# Reading the interface between a minibinder and a thioesterase-like protein

The target is a thioesterase-like protein from Alphaproteobacteria: MSIPGPFGRYESEVLPEWIDANDHMNLAYYTVLFDYATDALFDAIGIGRQYKDSTGNGTFVVETHNLYERELLLGDRVRVSTQILGMDGKRLHLAHEMFMVASGQRAATQELMYLHVNLRARRVVPFPDGIRERVAAAAAAHAGLPRPDWAGRRIAMPG

The starting design is a 78-residue minibinder: GRTGLSSEEEQEFADQYFRNMELVRKIVREVAKDEGLTQREFLAQAEKKLVERADPKDLKAAATLLDLAVSRYFKERR

The predicted pose of the binder on its target:
């Protein structure tokens, strides 16, 4: 099944429990929203909750990089666009962008790497062949997209 | 680098993840017995238990996992 690139199926509204003492969305909840966007992609490509329940396999995050570009306020609506940057036999590399729905402005970005695991054995394992093909098809659907210019950054002093 | 990690390093990260998630799941189940907590109250009680029980070197990683687990717990109940 082809997954359009970039994948853009996740939207949410900023909730009262996400707001900090400064009346802005707490930085931790940007990560929560990105995690929900990953869930939506994983459900669409067949490695989400149903896959985990039926096979005992799942994923976990090895590395993330977040950029926080704009504050979000109570009641703001956001959507997350997701691009698969690459994959191999056991890894999936993603880029997320969070946009404010009203203005279209980007509020945050996240680049991350997932590893495939067997949850029962607690071991890193390759994608099963049929699943690998589904993940590869999704990655291929995104391959024509330009790589985001913010991906691959390291935290460093300027210059 | 293309990967940055050896297979042994990848498995070490997986091992740490599973240890921390085991603790986090236990804490969430315990706090969930107190019906009627808001998400903030739930997280506060869960954080207190995490600080008491986690290996200090794991605490930062486990706290991140706890935030996600509590958020998912409340999302699933919406």
């Amino acid at each position: 099944m082809s997954i359009p690139g970039p994948f853009g199926r996740y939207e949410s509204e900023v909730l009262p429990e996400w707001i900090d003492a400064n009346d802005h969305m707490n930085l931790a909840y940007y990560t929560v929203l990105f995690d929900y966007a990953t869930d939506a992609l994983f459900d669409a490509i067949g490695i989400g909750r149903q896959y985990k329940d039926s096979t005992g396999n799942g994923t976990f995050v090895v590395e993330t990089h977040n950029l926080y570009e704009r504050e979000l306020l109570l009641g703001d609506r956001v959507r997350v666009s997701t691009q698969i940057l690459g994959m191999d036999g056991k890894r999936l590399h993603l880029a997320h962008e969070m946009f404010m729905v009203a203005s279209g402005q980007r509020a945050a970005t996240q680049e991350l790497m997932y590893l495939h695991v067997n949850l029962r054995a607690r071991r890193v394992v390759p994608f099963p062949d049929g699943i690998r093909e589904r993940v590869a098809a999704a990655a291929a659907a995104h391959a024509g997209l330009p790589r985001p210019d913010w991906a691959g950054r390291r935290i460093a002093m300027p210059g | 680098g293309r990967t940055g990690l050896s297979s042994e390093e990848e498995q070490e990260f997986a091992d740490q993840y599973f240890r921390n998630m085991e603790l986090v799941r236990k804490i969430v189940r315990e706090v969930a017995k107190d019906e009627g907590l808001t998400q903030r109250e739930f997280l506060a009680q869960a954080e207190k238990k995490l600080v008491e029980r986690a290996d200090p070197k794991d605490l930062k990683a486990a706290a991140t996992l706890l935030d996600l687990a509590v958020s998912r717990y409340f999302k699933e109940r919406r």

The site has two main parts. Binder helix 1 lies on the target's hydrophobic F60, L115, V117 and L119, bordered by positive K90, R91 and R122. Helix 3 meets target V32 and Y36 beside acidic D35 and D39, while helix 2 reaches nearby E17 and I19.

All structures and binding effects here are computed rather than measured. Each round is built on and compared with the current lead, initially the starting design.

## A14L+R72V

What happens when binder A14 becomes leucine and R72 becomes valine? The variant is predicted to bind more weakly. In the lead, A14 rests against target F60, and R72 forms salt bridges with target D35 and D39. Crowding or lost charge pairing could be responsible, but the variant cannot be placed reliably.

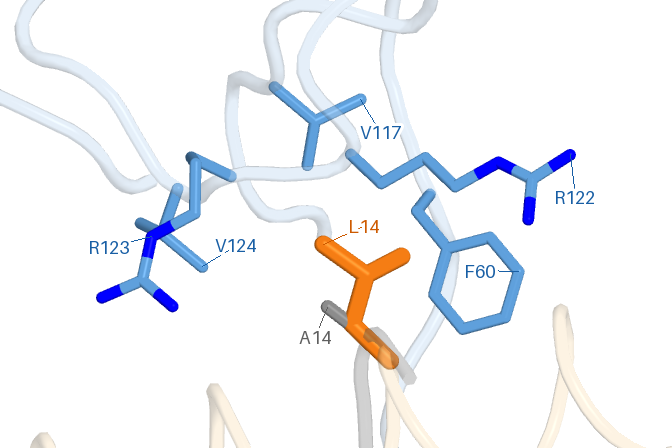
A14L is shown with the old side chain gray, the new one orange, and target residues including F60 and V117 blue. In every panel, a dashed line is a polar contact in that particular model; the text follows the consensus of the predictions, so the two can differ.

## F18L

Can leucine stand in for binder F18? This replacement is expected to reduce affinity. The ring on helix 1 nestles against target V117, L119 and R122. A smaller side chain may cover that patch less well, though its pose is uncertain.

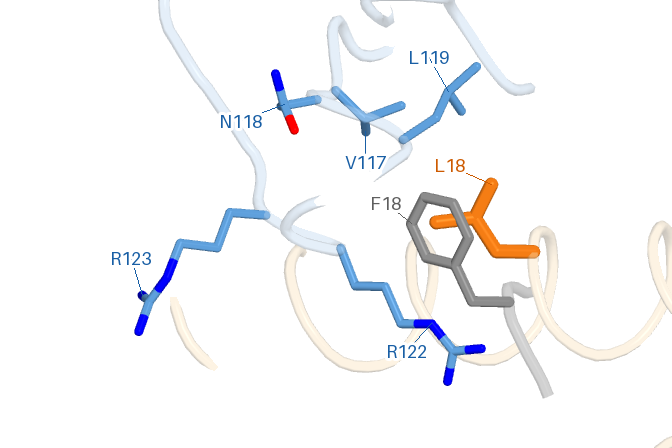
F18L appears with target V117, L119 and R122.

## E10Q+Y17F

Suppose binder E10 loses its charge and Y17 its hydroxyl: what follows? Weaker binding is predicted. E10 pairs with target K90 and R91 and touches L115, while Y17 leans on target F60. Glutamine cannot form those salt bridges, a plausible cost, but the replacements are not separated and no dependable pose emerges.

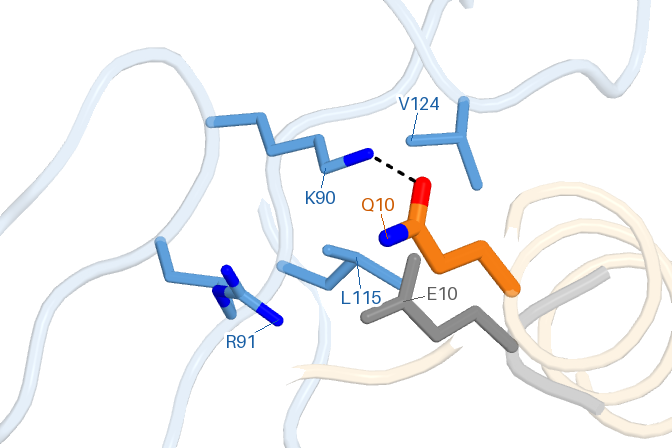
E10Q is drawn with target K90, R91 and L115.

## L5F+S7Y

How do aromatic rings fare at binder positions 5 and 7? Together they are expected to reduce affinity. L5, in a loop, has no consistent target partner, and S7 only grazes target K90. With the new pose unresolved, these contacts do not explain the loss.

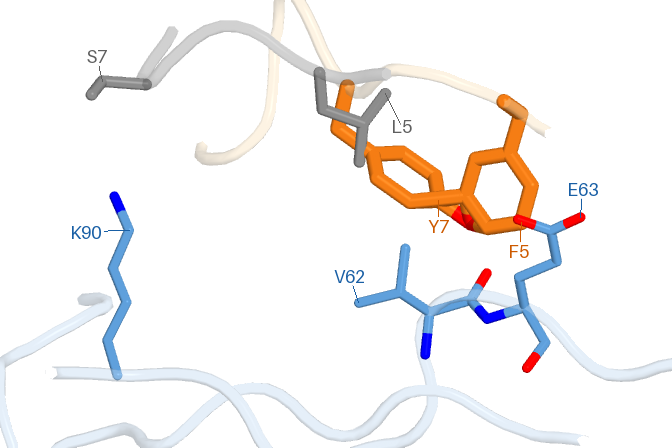
L5F+S7Y is overlaid on the earlier design's pose, near target V62, E63 and K90.

## F18L+R78H

What if F18L comes with R78H at the binder's tail? This pair is predicted to bind more weakly. It removes the ring beside target V117, L119 and R122 and the arginine that pairs with target E17, and gives no trustworthy pose. Since F18L loses ground alone, the effect of R78H stays unknown.

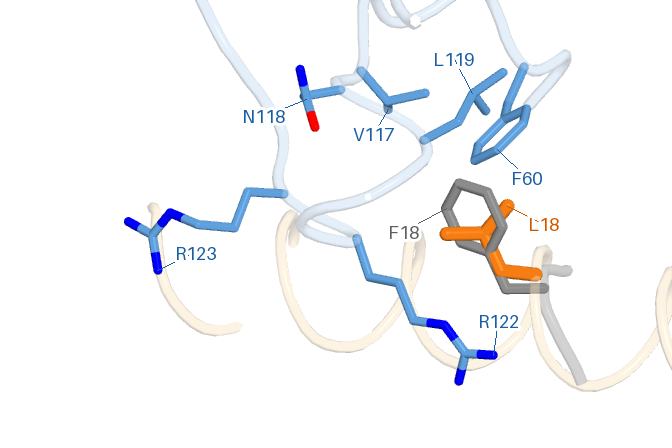
F18L is shown among target F60, V117, L119 and R122.

## E76L

Does leucine suit position 76 of binder helix 3? Affinity is expected to fall. E76 makes no lasting contact with the target, and the variant's placement is uncertain, so the contacts offer no explanation.

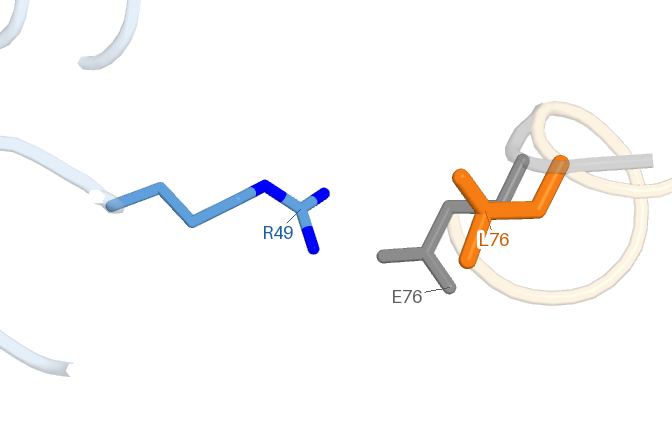
E76L is laid onto the earlier design's pose beside target R49.

## E10Y

What does tyrosine do in place of binder E10? It is predicted to weaken binding. Although the new pose is unclear, this round isolates position 10. A ring might still touch target L115, but it cannot form salt bridges with K90 and R91, which suggests that glutamate's charge matters.

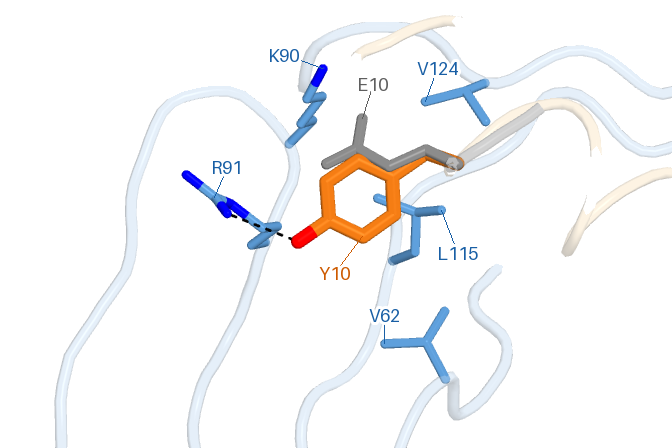
E10Y appears with target K90, R91 and L115.

## T3W+S71L

How does the binder respond to larger hydrophobic side chains at T3 and S71? It is predicted to bind more weakly. T3 merely brushes target R91, whereas S71 sits against target V32 and hydrogen-bonds through its backbone to Y36. Leucine may crowd that spot, but the pose is unsettled and either replacement could be responsible.

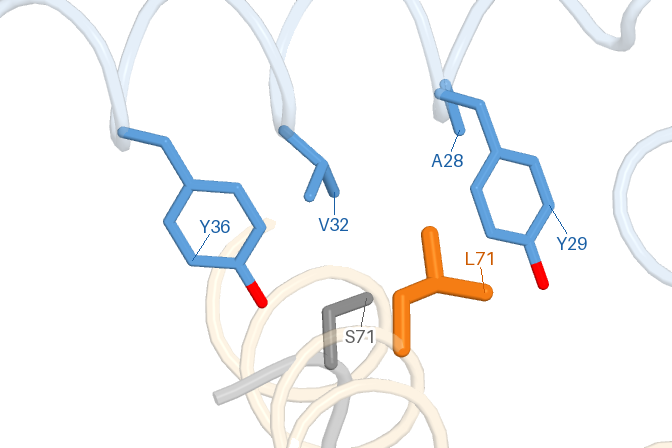
S71L is drawn with target A28, Y29, V32 and Y36.

## Q11A

What comes of trimming binder Q11 to alanine? Predicted affinity stays about the same, and the starting design remains the current lead. Q11 hydrogen-bonds to the backbone of target R122 and V124, which a methyl group cannot do. Those bonds may contribute little here, though the variant lacks a reliable pose.

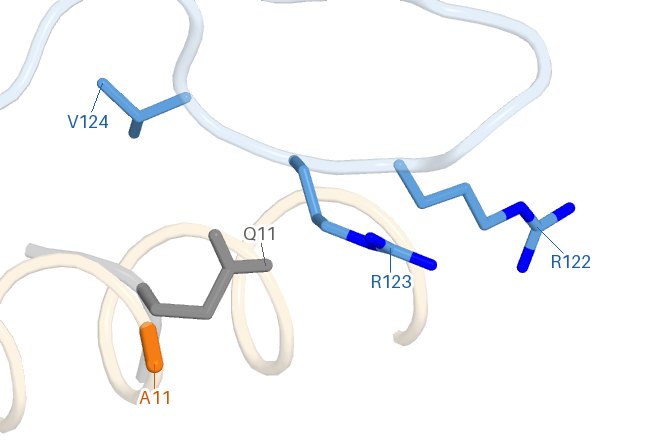
Q11A is shown beside target R122, R123 and V124.

## E10G+Q39V

And glycine at binder position 10 with valine at 39? The combination is expected to reduce affinity. It removes the acid facing target K90 and R91 and shortens the side chain touching target E17. Glycine may also loosen helix 1, but there is no firm pose, and the two effects cannot be separated.

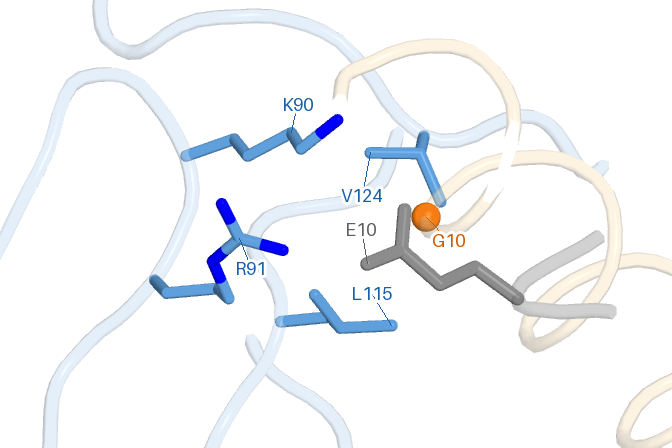
E10G appears with target K90, R91, L115 and V124.

## E22D

Does shortening binder E22 by one methylene matter? The variant is predicted to bind far more tightly and becomes the current lead. Both glutamate and aspartate form a salt bridge with target R122, and binder R25 now lies near that same positive residue. The shorter, less flexible acid may hold the pairing in better geometry, though the contacts hardly explain so large a gain.

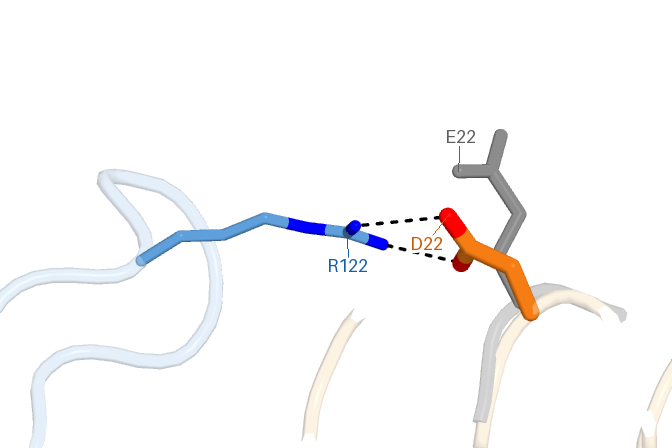
E22D is drawn with target R122.

## E10D+Q11D

With D22 in place, what do aspartates at binder positions 10 and 11 do? They are expected to reduce affinity. D10 keeps the contacts with target K90, R91 and L115 and adds V124. D11 loses the hydrogen bonds to the target backbone and only skims R123. Since alanine is tolerated there, the cost may instead come from the added charge or the shorter reach of D10.

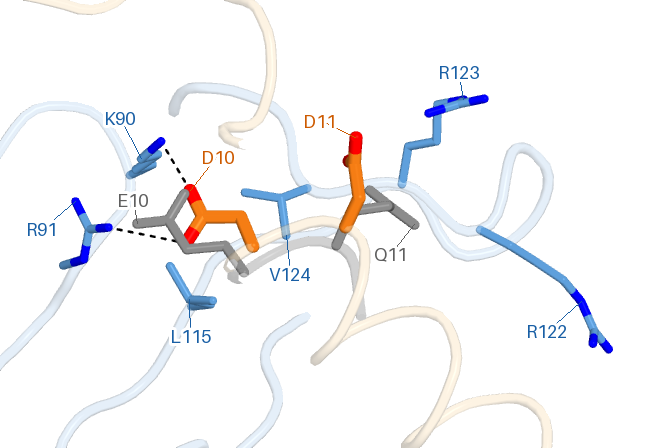
E10D+Q11D is shown with target K90, R91, R122, R123 and V124.

## F13A

What happens when binder F13 gives up its ring? Tighter binding is predicted, and F13A joins E22D in the current lead. Alanine still touches target F60, and binder Q11 gains contact with target R123. Perhaps less bulk lets helix 1 settle more comfortably.

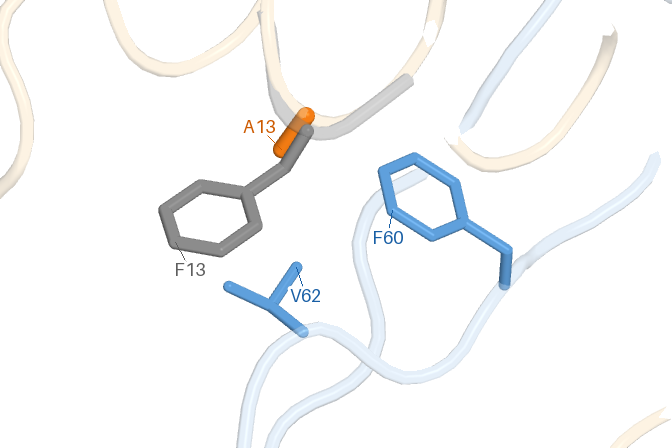
F13A appears beside target F60 and V62.

## L68Y

How does tyrosine compare with leucine at binder position 68? It is expected to reduce affinity. L68 fits against target T31, V32 and D35, whereas Y68 lies against D35 and Y36 and hydrogen-bonds to D39. Binder R72 loses its salt bridge to target D35 and its contact with Y36, ending up near positive R49. The new hydrogen bond apparently cannot repay that disruption.

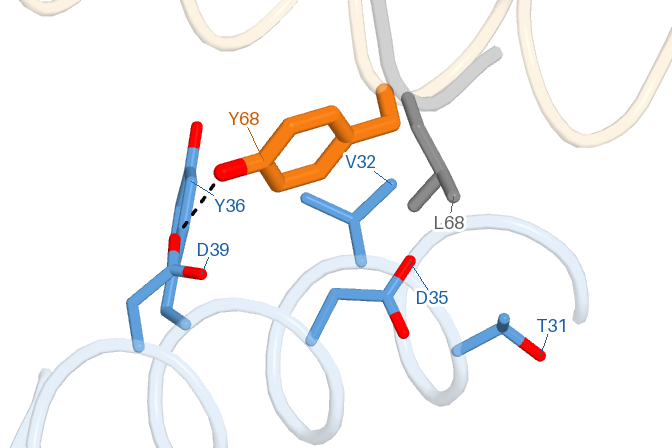
L68Y is drawn with target T31, V32, D35, Y36 and D39.

## D55E

What about lengthening the acid at binder position 55? Predicted binding is essentially unchanged, so the lead keeps D55. Neither version of this loop residue holds a contact with the target.

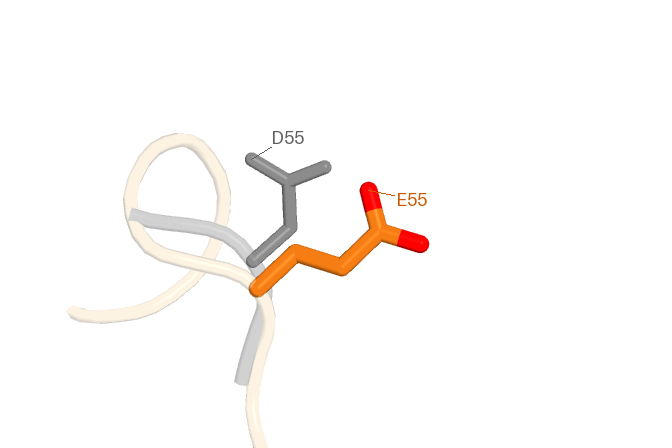
D55E is shown with no target residue near enough to draw.

## L5A

Does cutting binder L5 back to alanine make a difference? Expected affinity is much the same, and the replacement is not kept. Leucine only brushes target V62 and R91, so alanine, with no regular partner, probably gives up little.

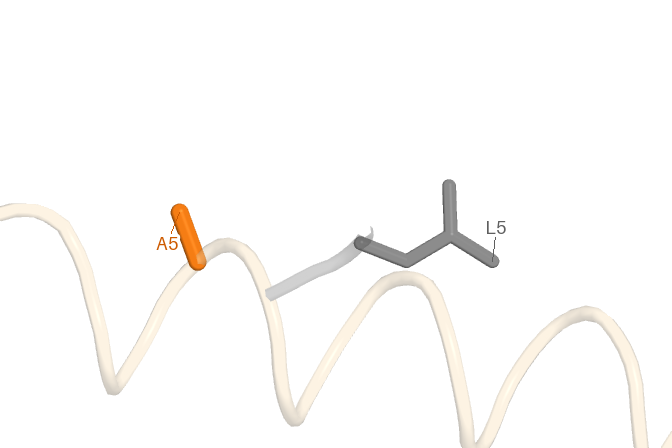
L5A is shown with the old binder laid onto the new pose and no target residue within drawing range.

## Q39E

What follows when binder Q39 becomes glutamate? The variant is predicted to bind far more weakly. Q39, on helix 2, rests against target E17. Glutamate has nearly the same shape but a negative charge, making repulsion a likely cause, although no credible pose confirms it.

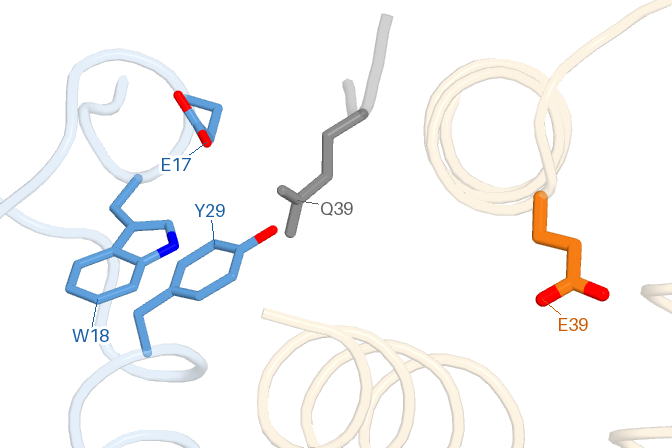
Q39E is overlaid on the earlier design's pose near target E17, W18 and Y29.

## Q39L

How does leucine fare at that same position? Predicted affinity holds about level, and the lead retains Q39. Leucine touches target E17 and also Y29, while binder Q11 loses contact with target R123. The amide thus seems dispensable, supporting charge as the trouble with glutamate.

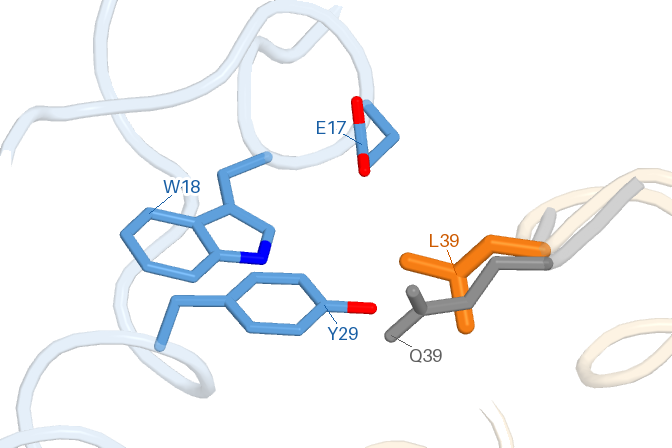
Q39L appears with target E17, W18 and Y29.

## D67L+R72K

What do leucine at 67 and lysine at 72 bring to binder helix 3? The pair is expected to enhance affinity, and both enter the current lead. D67 scarcely reaches target A28 and V32, whereas L67 settles against A28, Y29 and V32. K72 preserves arginine's salt bridges to target D35 and D39 and its contact with Y36.

Elsewhere, binder R78 loses its pairing with target E17, and binder R25 approaches positive target K52. Better hydrophobic packing plausibly outweighs these changes, but neither replacement is tested alone.

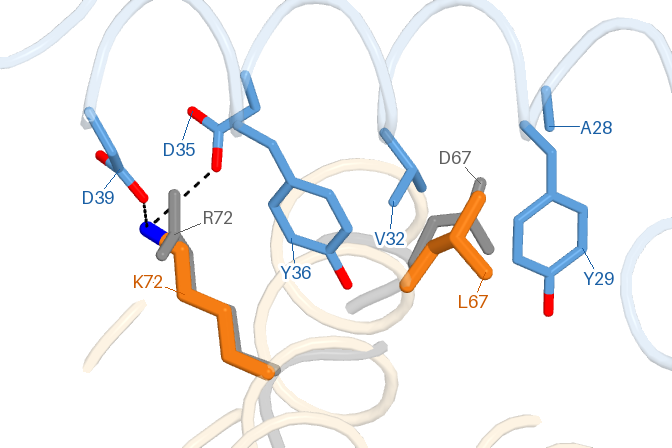
D67L+R72K is drawn with target A28, Y29, V32, D35, Y36 and D39.

## What this target wants from a binder

The best design carries F13A+E22D+D67L+R72K and is predicted, with a confidently modelled interface, to bind far more tightly than the start: GRTGLSSEEEQEAADQYFRNMDLVRKIVREVAKDEGLTQREFLAQAEKKLVERADPKDLKAAATLLLLAVSKYFKERR

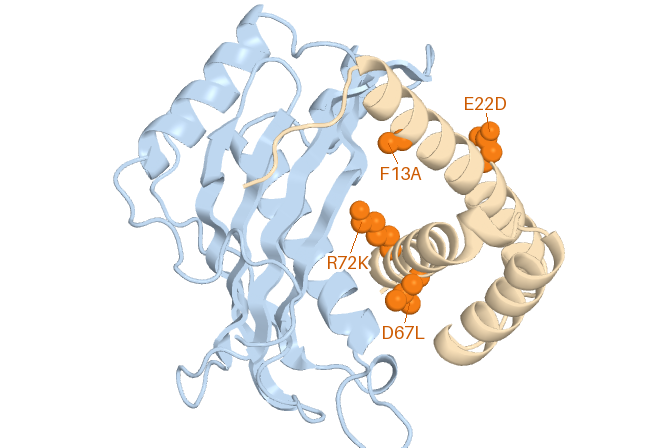
The whole final complex shows the target in pale blue, the binder in pale orange, and side chains that differ from the start as orange spheres.

On binder helix 1, the predictions favor a hydrophobic middle flanked by acids. A13, A14 and Y17 cover target F60, with alanine preferred to phenylalanine at 13. At 18, phenylalanine is preferred to leucine against target V117 and L119. Binder E10 faces target K90 and R91, while the shorter acid D22 is strongly favored opposite target R122.

On helix 3, the favored combination places L67, L68 and small S71 around target V32, with positive K72 facing target D35 and D39, and binder K75 against target Y36. The support for L67 and K72 is joint. On helix 2, binder R40 hydrogen-bonds to the backbone of target P16 and I19, and position 39 accepts neutral glutamine or leucine.

The predictions argue most strongly against glutamate at binder position 39, beside target E17. They also disfavor tyrosine at 10 or 68 and, for unexplained reasons, leucine at 76. Overall, they favor matching the target's charges and sizing each hydrophobic side chain to the surface it meets.